# Side-chain requirements of a minibinder against FliS

## The starting design

The starting design is an 87-residue, four-helix minibinder modelled against the flagellar secretion chaperone FliS from Carboxydothermus. All structures and outcomes here come from computation, not from measurement.

Target sequence: MNNPYAQYQMQNIATAPPEKLLIMLYDGAIKFLKQGLKALDDKKYDDFSYYISRTQDIISELMVTLDMDYEISKNLYQLYDYFMYRLIHGSVKKDRQSIEEVQKHLEELREAWVQAAAVKEKSIKDEG

Starting binder sequence: QKKKKASEAFNQFIKAGFSGLSQEKKALEERRKEVRARRRQLKRQIRRWSDDDDDEEEAEEAYLENNDDIKLFREFLEAFREAIAAQ

Predicted structure:
């Protein structure tokens, strides 16, 4: 019983540039959070728990793949651990605010990564 | 000298964010075990506090009044935005 969507995602991740991979993971996490909040509002608690767990899976992958040789990665790891705490708390307690806070934080970070990727791409074009 | 430091800071953010995700390495398996264990630890702590309503309320208030993680996030984001803007 293969999940065709999971196979499709694995193929796209394997061929995408690192900048796109990071942004795709952030987009996936934010999408799961939005789906989780809607499920919470609809009192569909099994769906809520599922979507928040999927978000946790993405945060875990971000934590696992950090190159800890860089000092900034240590700060990122601490931030992701903080997001993980809030997500688990929000899931167990059905606390909408905890989930919304993580969504806002991820959206702010995503925008910064998008801007950083654009700056990097412009630098390559100017040299080229 | 300012321009060199700003580029170095920007490069540190870029490396931290973009370089790790291209890794498909067995060497990451130990980190995966650590992250999985941390996630389980957090879940146990939060559920234990939830079984005692007084402990859970007190722990949540202390966490929210402790701004260290929120402050770390704000400082990280500000430094990142400044590094981007300096390019």

In binder helix 1, Phe18 rests against FliS Pro18, Glu19, Leu22 and Trp113. Helix 2 pairs Arg32, Arg38 and Arg39 with FliS Glu61, Asp81 and Asp57, respectively, while its Arg31 hydrogen-bonds to the target backbone. Helix 3 passes FliS Tyr85 and His89, and helix 4 lays Phe73, Phe76 and Phe80 along a largely hydrophobic surface. Throughout, residues not marked as the target's belong to the binder.

## Hydrophobic faces and their margins

The aspartate 69 to glycine mutant, modelled in complex with the target, is seemingly a stronger binder than the starting design. Asp69, in helix 4, lies against FliS Tyr82, whereas glycine only grazes that ring and FliS Leu79. The benefit may come from removing a carboxylate from nonpolar surroundings, where shedding water is costly. This mutant becomes the running best, and Gly69 is carried forward.

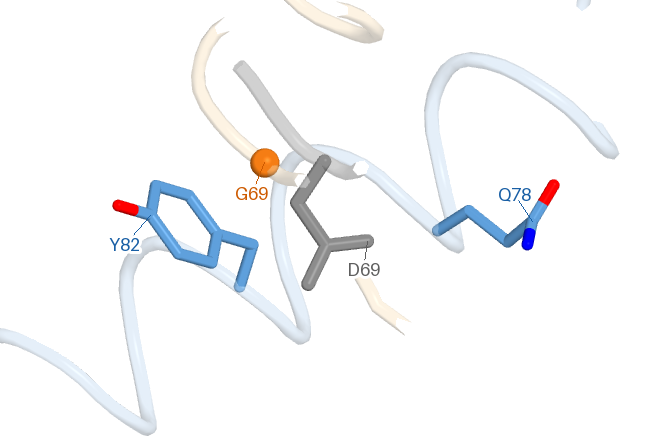
Aspartate 69 (gray) to glycine (orange), with FliS Gln78 and Tyr82 in blue. Only one of the repeated predictions is pictured each time, with dashes for its possible hydrogen bonds; a bond that most other predictions lack is treated as absent in the text.

Our model estimates that phenylalanine 18 to leucine, isoleucine 46 to valine and phenylalanine 76 to leucine together diminish binding. Leu18 no longer reaches FliS Trp113 or Ala117, Val46 in helix 2 loses FliS Val92, and Leu76 gives up FliS Asn75, Leu79 and Leu109. Smaller side chains plausibly cover these surfaces less fully, although their individual effects cannot be separated.

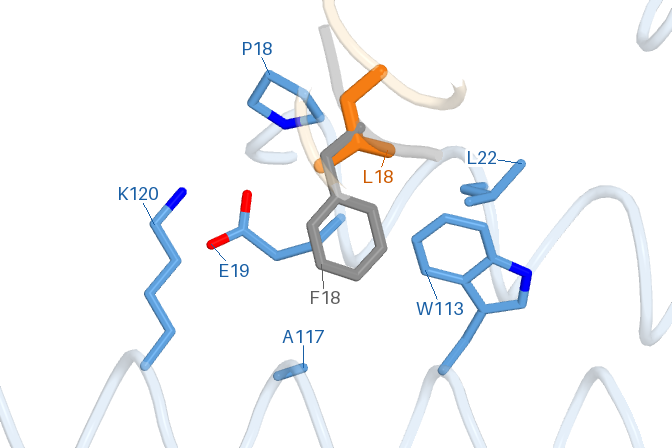
Phenylalanine 18 to leucine, with FliS Pro18, Glu19, Leu22 and Trp113.

Given phenylalanine 13 to methionine, arginine 39 to lysine and serine 50 to lysine, the mutant is expected to fall far short of the running best in binding. Met13 in helix 1 still meets FliS Ile72, and Lys50 in helix 2 settles against FliS Val92. Lys39 keeps the salt bridge to FliS Asp57 but loses the hydrogen bond to the backbone of FliS Ser53. Charge alone may not replace arginine's branched set of donors, though the other mutations could contribute.

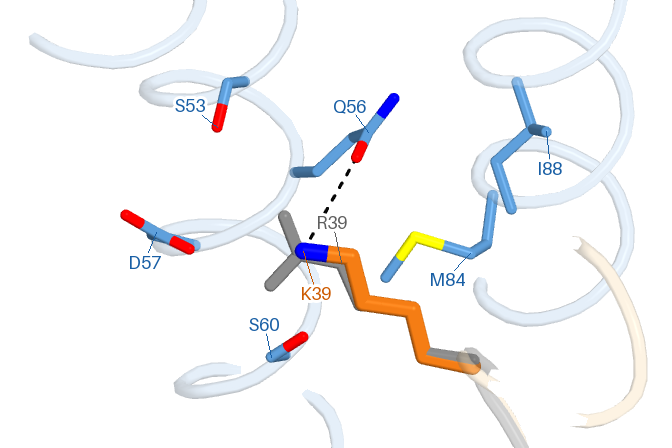
Arginine 39 to lysine, with FliS Ser53, Gln56, Asp57 and Met84.

The valine 35 to phenylalanine mutant shows reduced predicted binding. Val35, in helix 2, nestles among FliS Ser60, Met63, Val64 and Tyr77. The larger ring finds no new partner and loses the serine, suggesting a site shaped for a compact side chain.

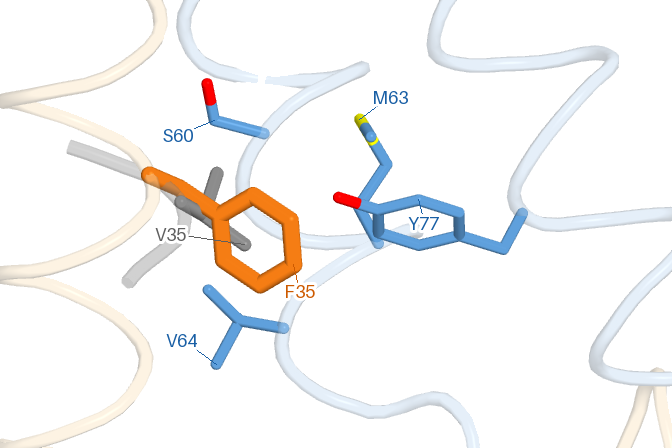
Valine 35 to phenylalanine, with FliS Ser60, Met63, Val64 and Tyr77.

Modelled with arginine 31 to isoleucine, arginine 38 to tyrosine and phenylalanine 76 to leucine, the design is seemingly a much weaker binder. In the running best, Arg31 bonds to the backbone of FliS Met63, Arg38 pairs with FliS Asp81, and Phe76 lies among FliS Ile72, Leu76, Leu79 and Leu109. The mutant cannot be placed reliably on the target, so disruption of these contacts is only an inference.

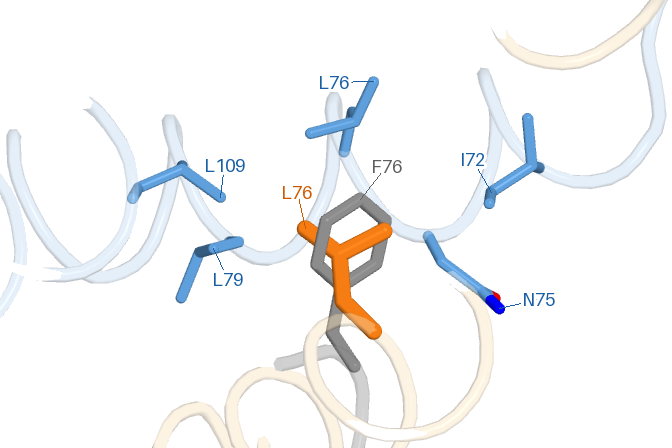
Phenylalanine 76 to leucine, with FliS Ile72, Leu76, Leu79 and Leu109.

Our model estimates that glutamine 23 to proline, arginine 32 to serine and isoleucine 84 to tyrosine greatly diminish binding. Proline removes the loop's hydrogen bonds to the backbone of FliS Thr65 and Leu66, and serine forfeits the salt bridge to FliS Glu61. In helix 4, Tyr84 trades FliS Ala112 and Ala116 for FliS Val119, perhaps because the ring fits poorly over the alanines. Any of these changes may matter.

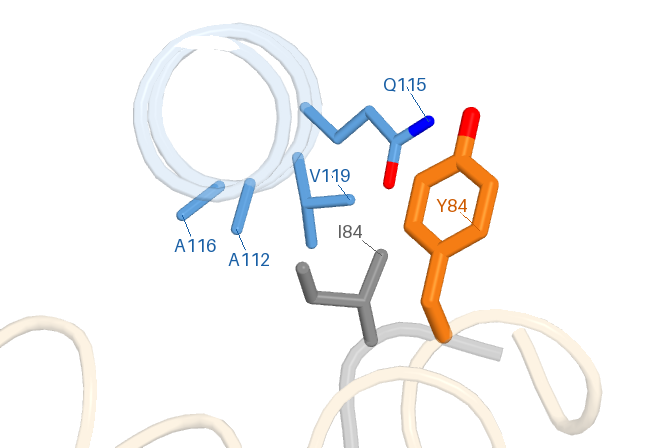
Isoleucine 84 to tyrosine, with FliS Ala112, Gln115, Ala116 and Val119.

## Along helices 1 and 2

Given lysine 15 to histidine, the mutant is expected to roughly equal the running best in binding. Both side chains lean from helix 1 onto FliS Tyr70, so this contact probably does not need lysine's charge. The running best keeps Lys15.

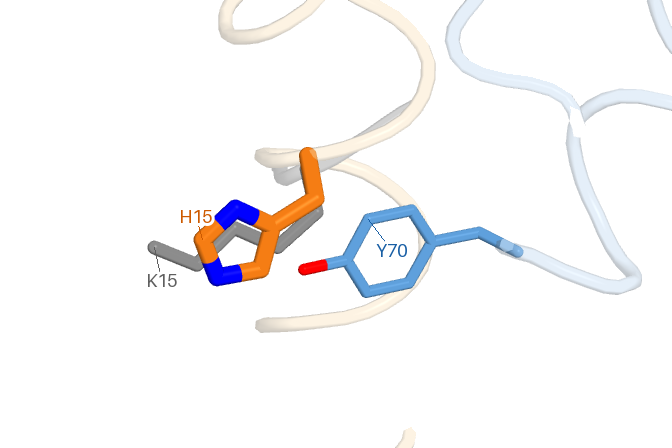
Lysine 15 to histidine, beside FliS Tyr70.

The mutant combining glutamine 12 to alanine, lysine 25 to methionine and isoleucine 46 to alanine shows sharply reduced predicted binding. Ala12 in helix 1 scarcely reaches FliS Ile72, which glutamine contacts, and position 25 in helix 2 has no persistent target partner in either form. Ala46 retains FliS His89 and Val92 but loses FliS Tyr85 and Ile88. A methyl group may be too small for that patch, although this mutant does not isolate the effect.

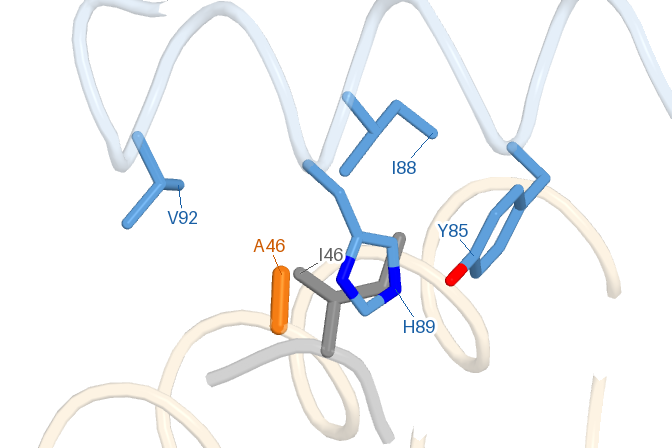
Isoleucine 46 to alanine, with FliS Tyr85, Ile88, His89 and Val92.

With lysine 15 to glutamate, phenylalanine 18 to glutamate and arginine 31 to glutamine, the modelled design is seemingly a far weaker binder. Glu15 stays on FliS Tyr70, and Gln31 bonds to the backbone of FliS Val64 and Leu66 instead of FliS Met63. Glu18 abandons FliS Leu22, Trp113 and Ala117 and brings its negative charge near FliS Glu19. Lost burial and repulsion are plausible costs, as is the removal of arginine.

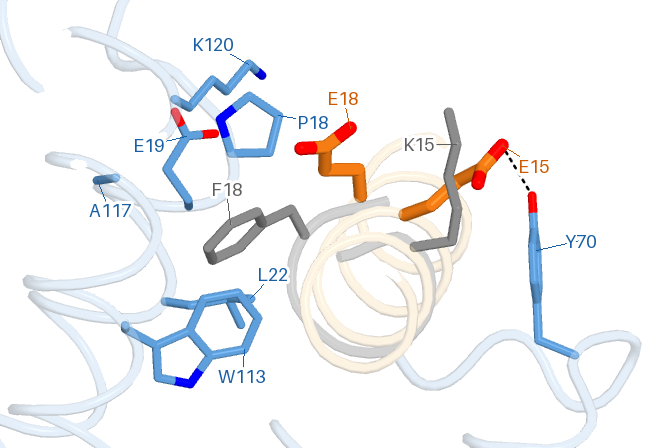
Phenylalanine 18 and lysine 15 to glutamate, with FliS Glu19, Leu22, Tyr70 and Trp113.

## Around the FliS helix bearing Leu79 and Asp81

Our model estimates that serine 19 to asparagine, leucine 42 to arginine and phenylalanine 73 to asparagine strongly diminish binding. Position 19 in helix 1 here loses its hydrogen bond to FliS Asp67. Arg42 in helix 2 gains a salt bridge to FliS Asp81 but leaves FliS Met84. Asn73 hydrogen-bonds to FliS His105 and Glu108 while losing FliS Phe83 and Leu109. The new polar bonds apparently fail to repay the lost hydrophobic packing.

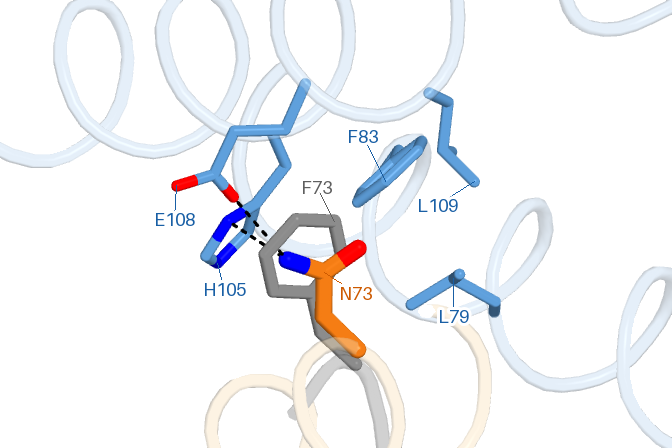
Phenylalanine 73 to asparagine, with FliS Leu79, Phe83, His105, Glu108 and Leu109.

Given asparagine 67 to phenylalanine, the mutant is expected to bind less well than the running best. Asn67, in the loop before helix 4, only brushes FliS Tyr82, whereas phenylalanine lies against both FliS Gln78 and Tyr82. These added contacts do not explain the decline.

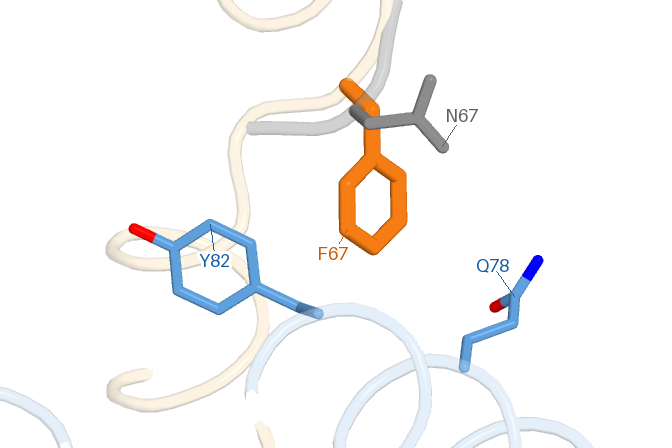
Asparagine 67 to phenylalanine, with FliS Gln78 and Tyr82.

The mutant carrying glutamine 12 to lysine, arginine 47 to leucine and phenylalanine 73 to asparagine shows greatly reduced computed binding. Lys12 shifts from FliS Ile72 to FliS Tyr70, and Leu47 in helix 2 makes fuller contact with FliS Val92. Asn73 again bonds to FliS His105 and loses FliS Phe83 and Leu109. Its presence in both steep declines suggests that the ring matters, although neither mutant tests it alone.

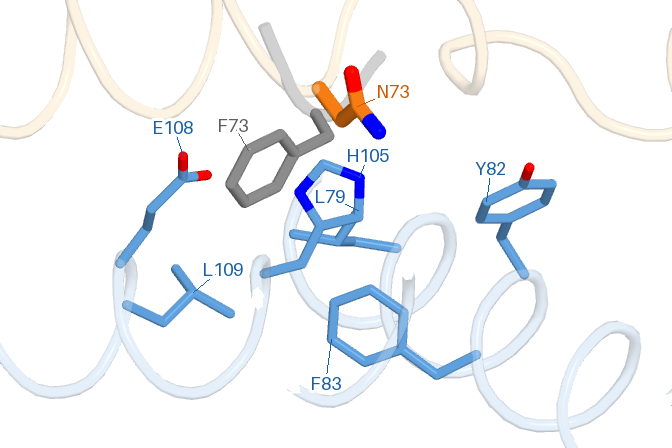
Phenylalanine 73 to asparagine, with FliS Leu79, Tyr82, Phe83, His105 and Leu109.

Modelled with lysine 15 to arginine, arginine 31 to serine and leucine 42 to phenylalanine, the design is seemingly a weaker binder. Arg15 adds a hydrogen bond to FliS Tyr70, while Ser31 bonds to the backbone of FliS Val64 and loses FliS Met63 and Met68. Phe42 keeps leucine's partners and adds FliS Asp81, but Phe73 parts from FliS Phe83. Either the shortened position 31 or the bulkier position 42 could outweigh the gains.

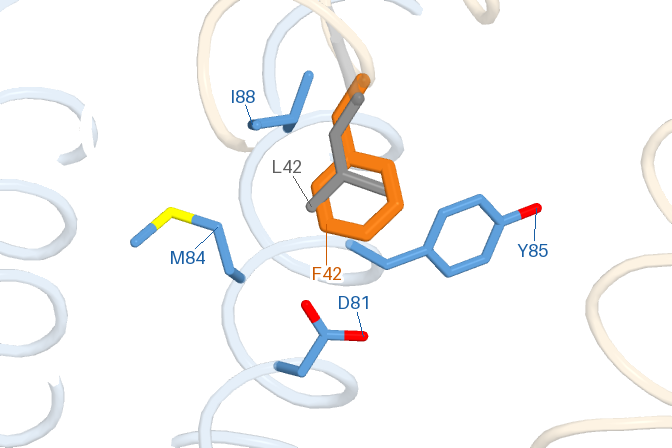
Leucine 42 to phenylalanine, with FliS Asp81, Met84, Tyr85 and Ile88.

## The surfaces around FliS Trp113, Ile88 and Val64

Our model estimates that glycine 17 to methionine diminishes binding. Gly17, in helix 1, makes only glancing contact with FliS Leu22 and Trp113, while methionine engages both and FliS Leu76. However, Ile14, Ala16 and Phe18 lose FliS Lys120, Ile72 and Glu19, respectively. The long side chain may wedge its own helix out of position.

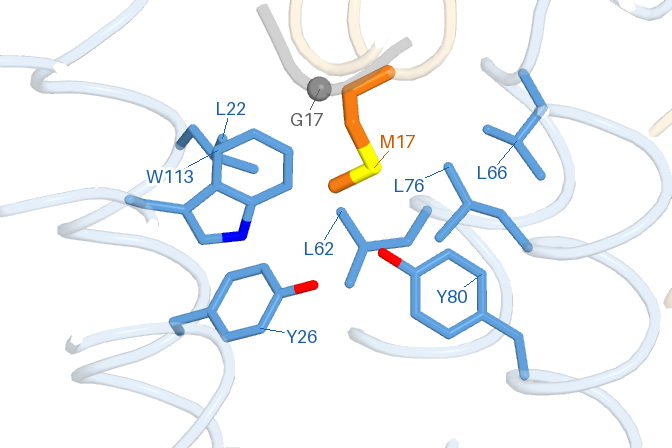
Glycine 17 to methionine, with FliS Leu22, Leu76 and Trp113 among the surrounding residues.

Given lysine 43 to serine, the mutant is expected to fall short of the running best in binding. Both residues contact FliS Ile88 from helix 2, and the distant Gln23 loses its bond to the backbone of FliS Thr65. The local contacts offer no clear explanation.

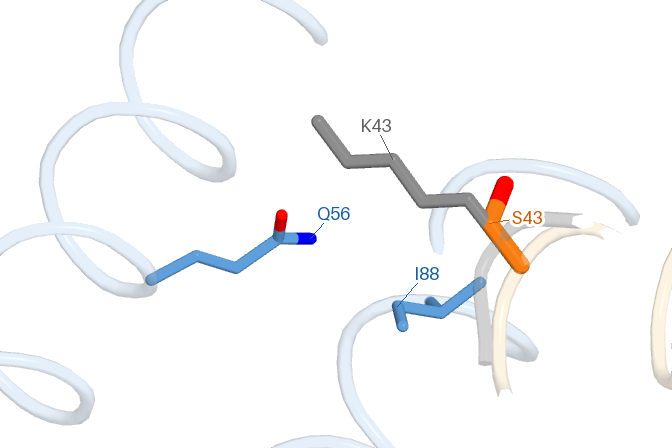
Lysine 43 to serine, with FliS Gln56 and Ile88.

The mutant combining glycine 17 to alanine, serine 19 to asparagine and isoleucine 46 to valine shows improved predicted binding. Ala17 rests on FliS Trp113, Asn19 adds packing to the hydrogen bond with FliS Asp67, and Val46 here retains all of isoleucine's partners. Ala16 and Gly20 gain backbone-to-backbone hydrogen bonds with FliS Asp67 and Thr65, respectively, although Gln23 loses its bond to that threonine.

Alanine may steady the helix and fill a gap too tight for methionine, but no mutation can take sole credit. Asn19 and Val46 also occur in earlier unfavorable combinations, which shows the risk of judging one mutation by its group. This mutant becomes the running best, and all three mutations are carried forward.

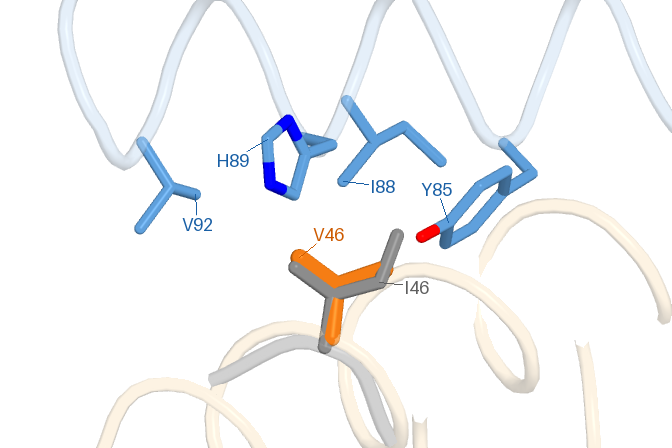
Isoleucine 46 to valine, with FliS Tyr85, Ile88, His89 and Val92.

With lysine 15 to histidine, leucine 28 to glutamate and arginine 39 to leucine, the modelled design is seemingly a much weaker binder. His15 here leaves FliS Tyr70, and Glu28 in helix 2 sets a charged residue against FliS Val64 in place of a nonpolar one. Leu39 keeps FliS Met84 but loses the polar bonds to FliS Ser53, Gln56 and Asp57. Loss of that network is a likely contributor.

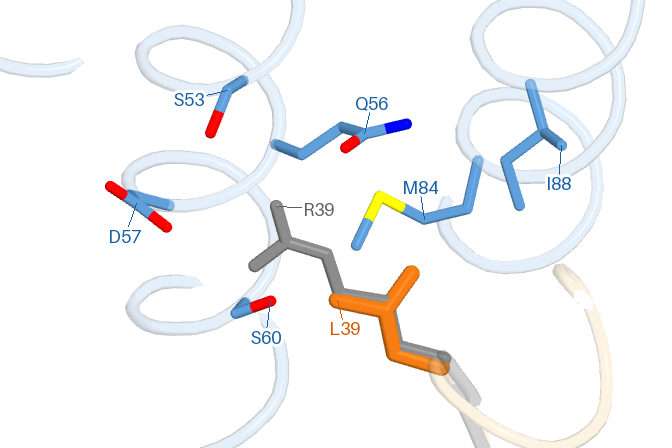
Arginine 39 to leucine, with FliS Ser53, Gln56, Asp57 and Met84.

Our model estimates that phenylalanine 13 to leucine diminishes binding. Leucine preserves the contact with FliS Ile72 and adds FliS Trp113, but Ala16 loses FliS Ile72 and Arg81 loses a salt bridge to FliS Glu108. The ring may help to position helices 1 and 4, since its direct contacts do not account for the result.

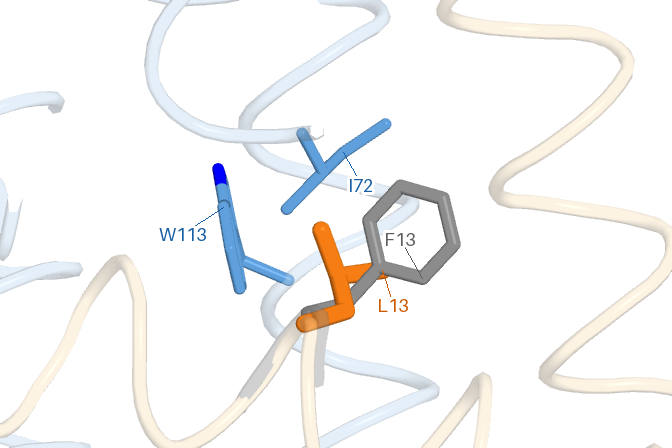
Phenylalanine 13 to leucine, with FliS Ile72 and Trp113.

Given arginine 31 to glutamine, the mutant is expected to fall far short of the running best in binding. Glutamine maintains the hydrogen bond to the backbone of FliS Leu66 and adds one to that of FliS Val64, so the local bonds do not explain the drop. In helix 1, however, Phe13 gains new partners while Phe10 loses FliS Ala116 and Val119 and Lys15 loses FliS Tyr70. Arginine's reach or charge may help to seat the binder as a whole.

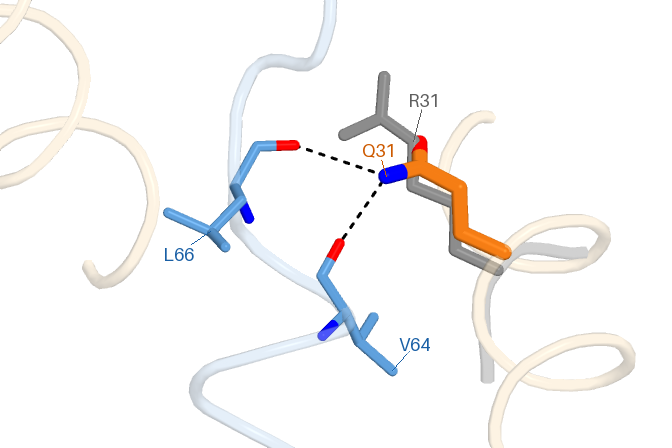
Arginine 31 to glutamine, with FliS Val64 and Leu66.

## The complete interface

The best design overall carries aspartate 69 to glycine, glycine 17 to alanine, serine 19 to asparagine and isoleucine 46 to valine. It is predicted to bind far better than the starting design, and its interface is modelled with confidence.

Final binder sequence: QKKKKASEAFNQFIKAAFNGLSQEKKALEERRKEVRARRRQLKRQVRRWSDDDDDEEEAEEAYLENNDGIKLFREFLEAFREAIAAQ

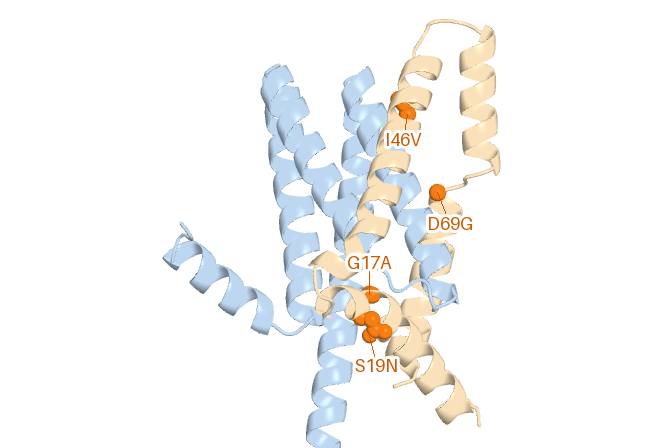
The final complex, with FliS in pale blue, the binder in pale orange and the side chains that differ from the start as orange spheres.

The predictions favor aromatic side chains on the hydrophobic surfaces of the target: Phe18 against FliS Leu22 and Trp113, and Phe73 and Phe76 around FliS Leu76, Leu79 and Leu109. That evidence comes from combined mutations, whereas the preference for Phe13 over leucine is seen in isolation.

Along helix 2, they favor arginine at position 31, beside the target backbone, and probably at position 39, where it links FliS Ser53, Gln56 and Asp57. The salt bridges of Arg32 and Arg38 also seem worth keeping, on less direct evidence. Moderately sized aliphatic residues appear to suit positions 35, 42 and 46, and lysine is preferred to serine at 43. Elsewhere, glycine is favored over aspartate at 69, and Ala17 with Asn19 belongs to a favorable combination that bonds helix 1 to the target backbone.

The predictions argue against bulk at positions 17, 35 and 67, polar replacements for the interface phenylalanines, and negative charge beside FliS Glu19. An added contact is not enough in itself: they favor side chains that fit their own site while leaving the main hydrophobic and arginine contacts in place.